Scientist: A helical glutamate stands out at this site on prefoldin subunit 3 from Diploscapter pachys, with the loops of a minibinder gathered around it.

The target sequence is MPSTKKPDVQKYLDFIEKTLKPDYAKALSYIDRILNERAEYEVLLVAITKIKESNPDPLQMKVDLGCGTFVNADAERNDRVIVKLMDGLFAELTLDRAIPFVEKQISLLGERAEARNRVASQIRAHMDLVLSTISELQNL

The 83-residue starting binder is QHSYSNVYLKFRFTVNITKKKGGKEKKKTVKVVIVVNLKGEPADVRIANKSELDEDTLKALEKAIEIIPKILKKLLEKILADN

Folding the sequences together gives this model.
Amino acid sequence: MPSTKKPDVQKYLDFIEKTLKPDYAKALSYIDRILNERAEYEVLLVAITKIKESNPDPLQMKVDLGCGTFVNADAERNDRVIVKLMDGLFAELTLDRAIPFVEKQISLLGERAEARNRVASQIRAHMDLVLSTISELQNL
Amino acid sequence: QHSYSNVYLKFRFTVNITKKKGGKEKKKTVKVVIVVNLKGEPADVRIANKSELDEDTLKALEKAIEIIPKILKKLLEKILADN
Repeated sequence: MPSTKKPDVQKYLDFIEKTLKPDYAKALSYIDRILNERAEYEVLLVAITKIKESNPDPLQMKVDLGCGTFVNADAERNDRVIVKLMDGLFAELTLDRAIPFVEKQISLLGERAEARNRVASQIRAHMDLVLSTISELQNL
Repeated sequence: QHSYSNVYLKFRFTVNITKKKGGKEKKKTVKVVIVVNLKGEPADVRIANKSELDEDTLKALEKAIEIIPKILKKLLEKILADN
């Protein structure tokens, strides 16, 4: 049965376009931000681990500035990690202390991402239901 | 639009400046702190006792400070490449 858009169908279409789609996009954006933050901590964990495992020869840099002037820069073996605790507050940690902190942050961010993913799934399910309702109304 | 990091690496360097003139050497030692993000981009560079340095030493150090972060960035990129 061919049909024109009915007032009820238009209300459902408006709900999808003006409420559900924007809410879904916000949820996905929030998840993306969480996963990017977790990835930053995951990258940091790799860096810390490699720095510790190398027990490296100190980084040495020699720069010849000309006119008989030389600069030799030696890295000290007391590297530190600076991590954000909250807005405007950072902490400086040794590599050994940073590892459990970063591991905990990765775990907490994983839990937060999963919780927000459940919210996004609920919005997606709601959109699917409304779309199914529209399809049924247009066939009847 | 925001490029802030949640994490940084802090490196401390002992910088030895050697001037050779007429077969003689003069040496100065300066402590420098460099803070970088995970891309190796400098967020902070600090020179210990900067006001106590003579002009020639400071000029040499300032040139070295332009170079050291670039080398550090390349090393971090290598460390993180995981190949």

Colleague: That is target E40. Beyond it, the binder's first strand pairs with the target backbone between G68 and K84, and its helix lies against mostly hydrophobic side chains. Every structure and outcome here is predicted, with nothing measured.

Scientist: The starting binder is the current lead. Its N6 touches target E37 and K84 and hydrogen-bonds to E40, K20 pairs with target G68, and A64 rests on target V71. Before I order N6→T/K20→R/A64→Q, is it predicted to hurt binding?

Colleague: Yes, predicted binding suffers, so the lead stays. T6 keeps its hydrogen bonds but trades packing against target E37 and K84 for Y41. R20 pairs as before, and Q64 moves to target V63. A polar glutamine may suit that hydrophobic patch poorly, but the mutations aren't separated.

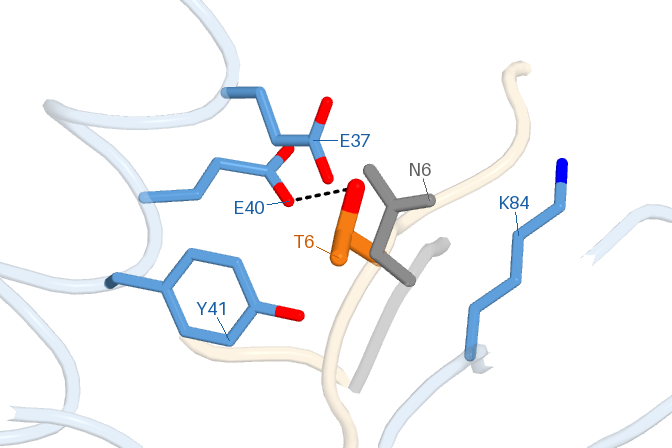
N6→T beside target E37, E40, Y41 and K84, with the old side chain gray, the new one orange and target residues blue. Here and below, any dashes link polar atoms that lie close in one sampled model; a bond that most other predictions lack is treated as absent in the text.

Scientist: Binder A60, in the helix, only grazes target L65, T69 and V71. Does A60→G retain less computed affinity than the current lead?

Colleague: No, about the same, and it isn't adopted. G60 skims just L65. The alanine methyl probably contributes little.

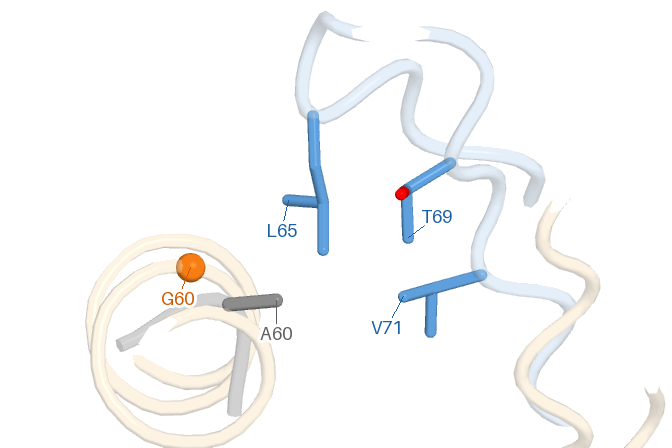
A60→G with target L65, T69 and V71.

Scientist: Back to the binder's loop residue N6, against target E37, E40 and K84. Does N6→R weaken the modelled hold?

Colleague: No, the modelled hold is essentially unaffected, and N6 stays. Arginine forms a salt bridge with target E37, but loses the side-chain hydrogen bond to E40 and brings positive charge near K84. Those effects may cancel.

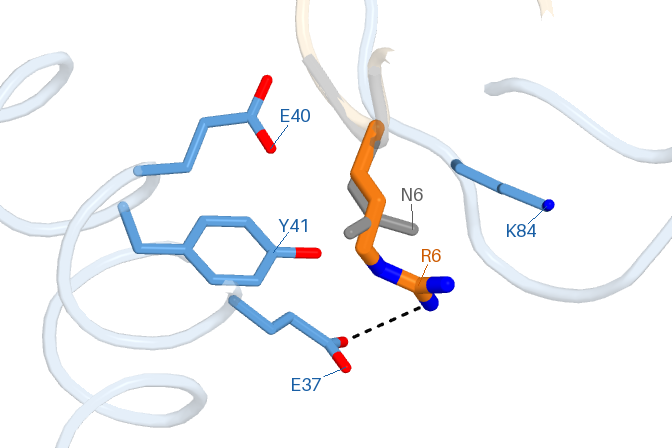
N6→R with target E37, E40, Y41 and K84.

Scientist: K63 in the binder helix leans on target L65. If I drop K63→Q, do I miss a better predicted binder?

Colleague: No, it's expected to bind about the same, so leave it out. Glutamine also leans on L65, which suggests the contact doesn't need a charge.

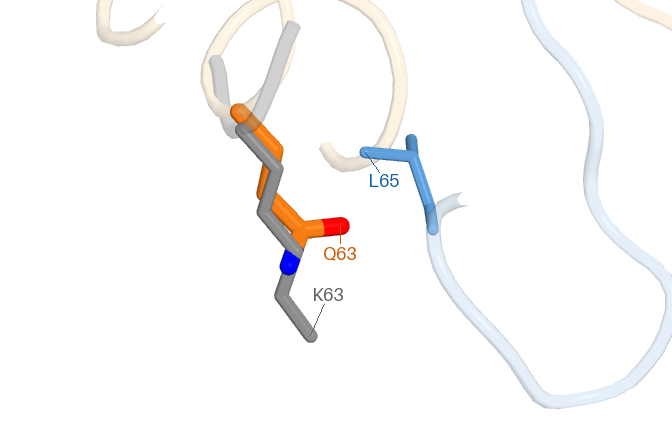
K63→Q with target L65.

Scientist: On the binder strand, I17 touches target V71 and T18 pairs with target F70, while A60 lies at the fringe near target L65. Would I17→V/T18→A/A60→L hurt predicted binding?

Colleague: No, it's essentially neutral, and the lead is unchanged. V17 nearly loses target V71, A18 still pairs with F70 and now packs against it, and L60 reaches target L65 and T69. Binder K20 loses its backbone bond, so gains and losses plausibly balance.

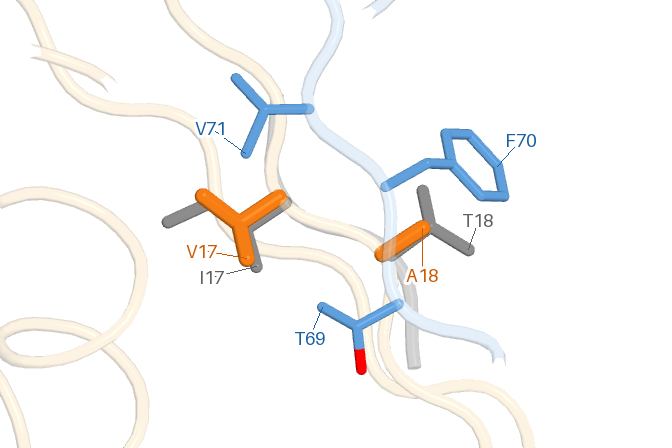
T18→A and I17→V with target T69, F70 and V71.

Scientist: Binder T14 pairs with the backbone of target D74 and hydrogen-bonds to E76. Does the T14→I mutant have less predicted affinity?

Colleague: No, much the same, so T14 remains. Isoleucine keeps the strand pairing and packs against E76 in place of the hydrogen bond, which therefore seems replaceable.

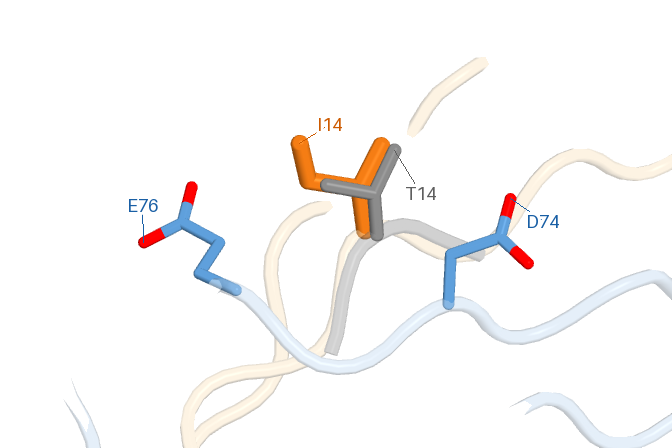
T14→I with target D74 and E76.

Scientist: V7, at the start of the binder strand, sits against E40, Y41 and L44 on the target helix. Does V7→F loosen the computed hold?

Colleague: No, the computed hold becomes firmer, and this mutant is now the current lead. F7 keeps those neighbours and also reaches target V83. The larger ring probably fills space between the target's helix and strand that valine leaves open.

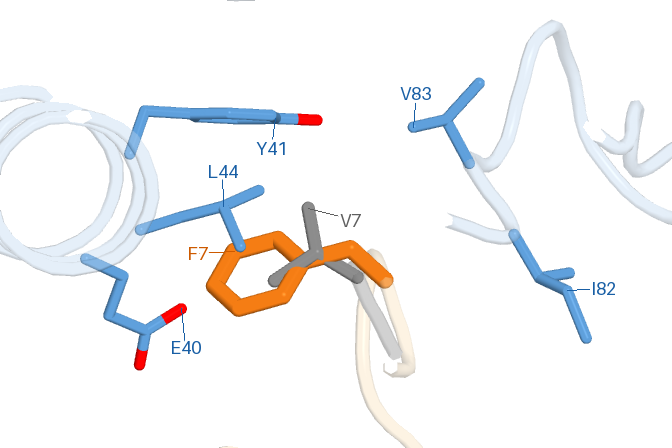
V7→F with target E40, Y41, L44, I82 and V83.

Scientist: Binder R12 pairs with target E76 and contacts N78. In the helix, L72 brushes target L59 and I79 lies on target K50. Would skipping R12→A/L72→E/I79→V cost me a better predicted binder?

Colleague: No, skip it, because predicted binding falls sharply. The binder shifts: A12 pairs with target N78, and T14 takes over the pairing with E76. E72 forms a salt bridge with target R77, V79 adds target V46 and A47, and binder F13 leaves target L59, M61 and A73. The slipped strand register may explain the damage, though any of the mutations could trigger it.

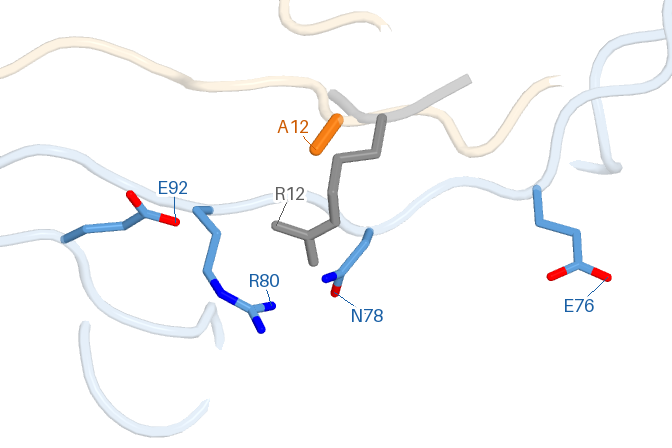
R12→A with target E76, N78, R80 and E92.

Scientist: L38, in a binder loop, covers target V43 and L44. Before L38→V goes on the order sheet, is it expected to harm binding?

Colleague: Yes, predicted binding is worse, so leucine stays. Valine touches the same residues, and the contacts don't explain the loss.

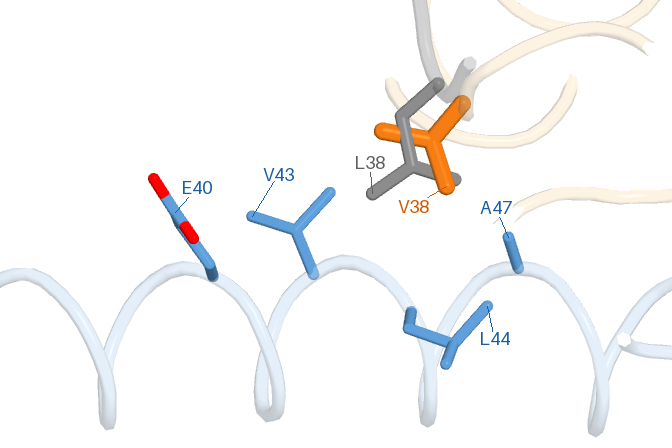
L38→V with target E40, V43, L44 and A47.

Scientist: D82, in the binder's tail, hardly reaches target K50. Does D82→N retain less modelled affinity than the current lead?

Colleague: No, it's about level, and isn't taken up here. N82 makes a backbone hydrogen bond to K50, apparently too peripheral to matter much.

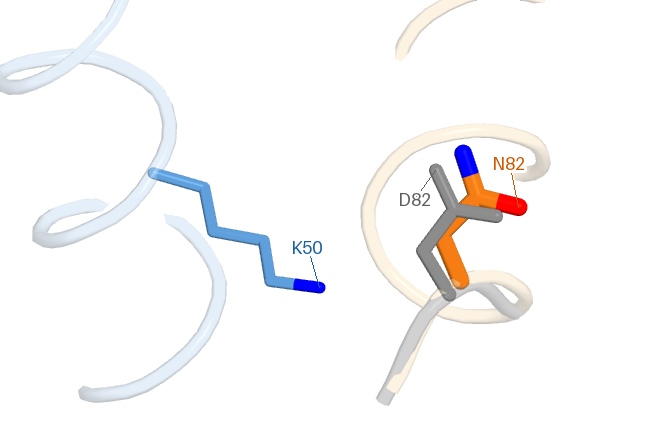
D82→N with target K50.

Scientist: K31, on the binder's second strand, forms a salt bridge with target E76. A60 skirts target L65, T69 and V71, and I68 touches target M61. Does K31→R/A60→V/I68→F reduce the predicted hold?

Colleague: No, it hardly changes, and the lead stands. R31 keeps the salt bridge, V60 meets target T69, and F68 spreads over target M61, V63, V71 and A73. Binder F13 and L80 lose some packing, which may offset that. Broader contact doesn't guarantee a gain.

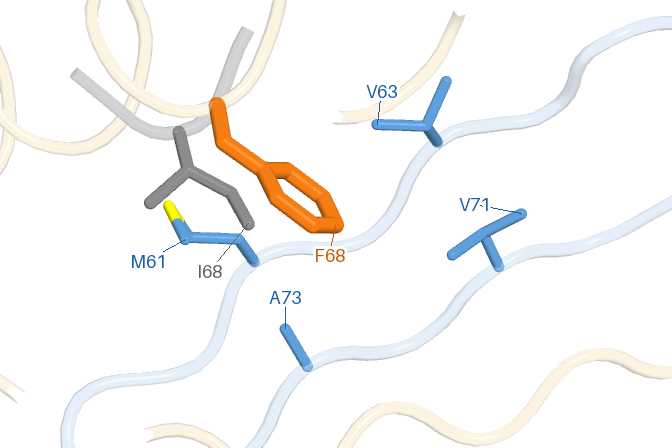
I68→F with target M61, V63, V71 and A73.

Scientist: Along the binder strand, Y8 lies on target I82 and F90, K10 touches target R80 and I82 and forms a salt bridge with E92, and I17 meets target V71. I'm tempted to drop Y8→H/K10→F/I17→N. Would I miss a predicted improvement?

Colleague: No, drop it, as computed binding is far worse. Backbone pairing survives at positions 8 and 10, but H8 loses its packing, F10 loses the salt bridge, and N17 only skims the target. Pairing alone seems insufficient, though I can't say which side chain matters most.

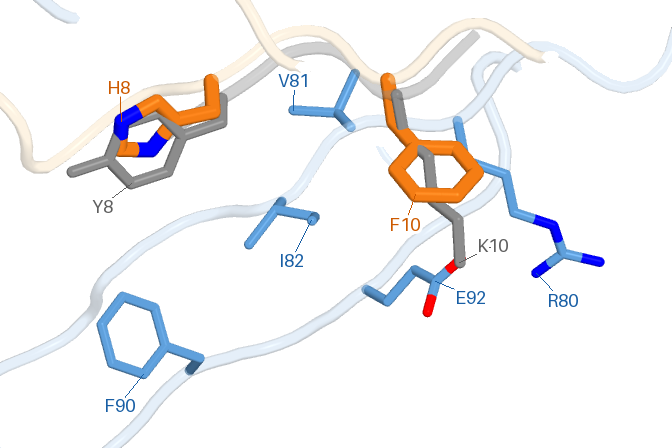
K10→F and Y8→H with target R80, V81, I82, F90 and E92.

Scientist: Binder R12 contacts target E76 and N78, close to the positive R80. I47, in the third strand, has no lasting target contact, and I71 in the helix touches target M61. Does R12→P/I47→V/I71→M hurt predicted binding?

Colleague: No, it's predicted to help, and becomes the current lead. P12 keeps the backbone bond to target E76, presumably through its carbonyl, and still packs against E76 and N78. V47 stays clear, M71 stays on target M61, and binder L9 gains target V81. Proline may remove charge repulsion and stiffen the backbone, but its share isn't isolated.

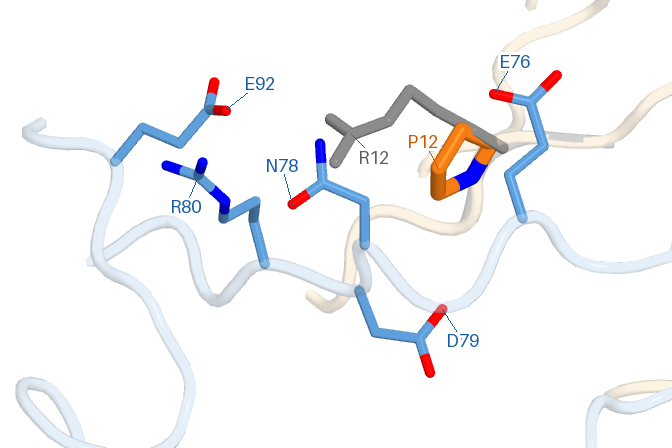
R12→P with target E76, N78, D79, R80 and E92.

Scientist: The binder's terminal Q1 grazes target N36, while its strand residues F11 and V35 rest on target D79 and I82, respectively. Does Q1→E/F11→D/V35→P retain less computed affinity?

Colleague: Yes, far less, so it's set aside. E1, D11 and P35 make only glancing contact with target E40, N78 and I82, respectively. Replacing a ring with a negative charge near target D79 could be costly, as could proline in the second strand.

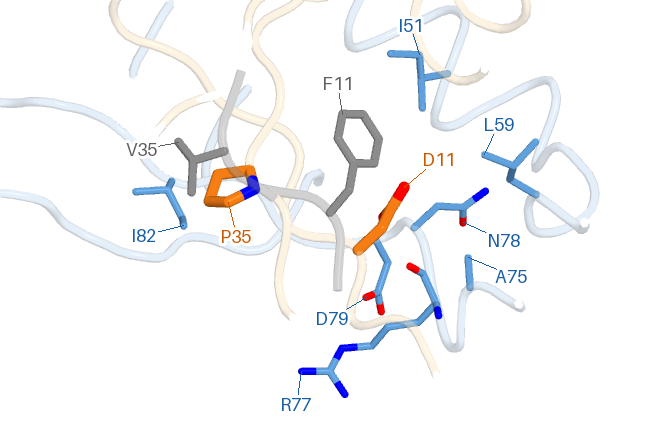
F11→D and V35→P with target I51, L59, A75, R77, N78, D79 and I82.

Scientist: In the binder loops, S3 has a backbone hydrogen bond to target E40, and E52 has no stable contact. P12 sits on target E76 and N78. Does S3→Y/P12→T/E52→K weaken the modelled hold?

Colleague: Yes, the modelled hold is reduced, and the lead stays. Y3 packs against E40 without that bond, T12 keeps E76 but loses N78, and K52 remains clear of the target. Binder H2 and L9 also lose contacts. That fits a preference for proline at 12, although the disturbed N-terminus could equally be responsible.

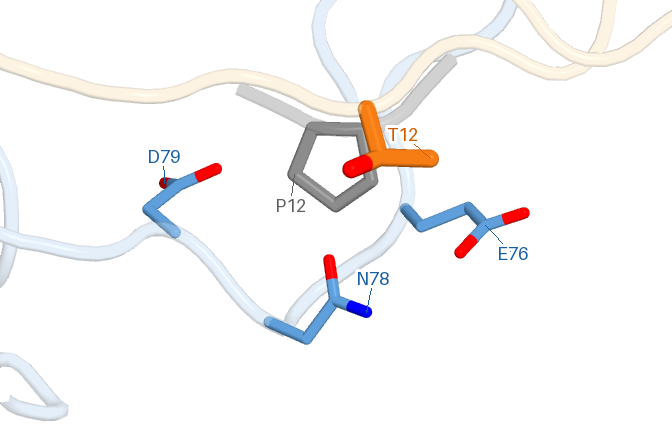
P12→T with target E76, N78 and D79.

Scientist: In the binder helix, I67 touches target V63 and L75 touches target L59, while D82 in the tail brushes target K50. Would dropping I67→M/L75→Y/D82→N mean missing a better predicted binder?

Colleague: Yes, keep it. It's predicted to bind better and takes the lead. M67 spans target M61 and V63, while Y75 packs against target I51 and L59 and hydrogen-bonds to S54 and R77. N82 makes no steady contact and is neutral alone in an earlier lead, so the helix mutations probably supply the gain. Tyrosine seems suited to a hydrophobic patch with a polar rim.

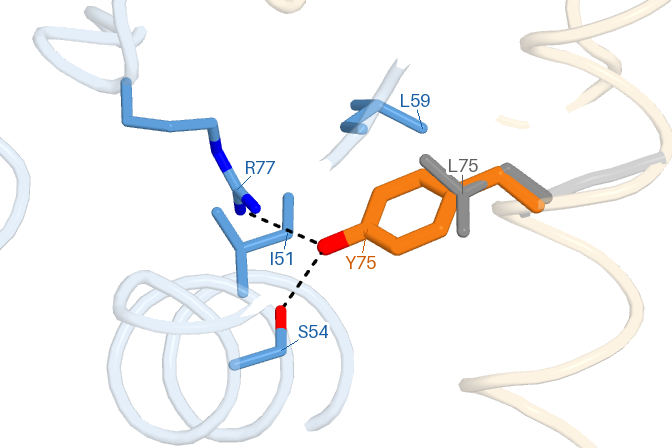
L75→Y with target I51, S54, L59 and R77.

Scientist: Which design comes out best overall?

Colleague: That one, carrying V7→F/R12→P/I47→V/I67→M/I71→M/L75→Y/D82→N. It's predicted to bind far better than the start, with a confidently modelled interface.

Its sequence is QHSYSNFYLKFPFTVNITKKKGGKEKKKTVKVVIVVNLKGEPADVRVANKSELDEDTLKALEKAIEMIPKMLKKYLEKILANN

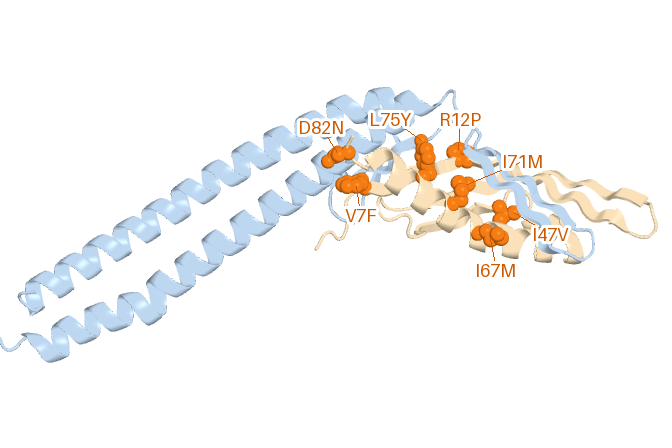
The whole final complex, with the target pale blue, the binder pale orange and side chains that differ from the start as orange spheres.

Scientist: So what does this target want from a binder?

Colleague: The predictions favor a strand paired in register along target G68 to K84, with well-fitted side chains. The clearest preferences are phenylalanine over valine at binder position 7, reaching target V83, and leucine over valine at 38. Evidence from combined mutations supports aromatics at binder 8 and 11, lysine at 10 facing target E92, proline at 12 and valine at 35. On the helix, it supports methionine at 67 together with tyrosine at 75, which offers both packing and hydrogen bonds.

Binder positions 14, 60, 63 and 82 appear tolerant of the substitutions tried. The predictions most disfavor combinations that shift the strand register, or that strip away the strand's aromatic packing along with the salt bridge to target E92 or the second strand's contact with target I82.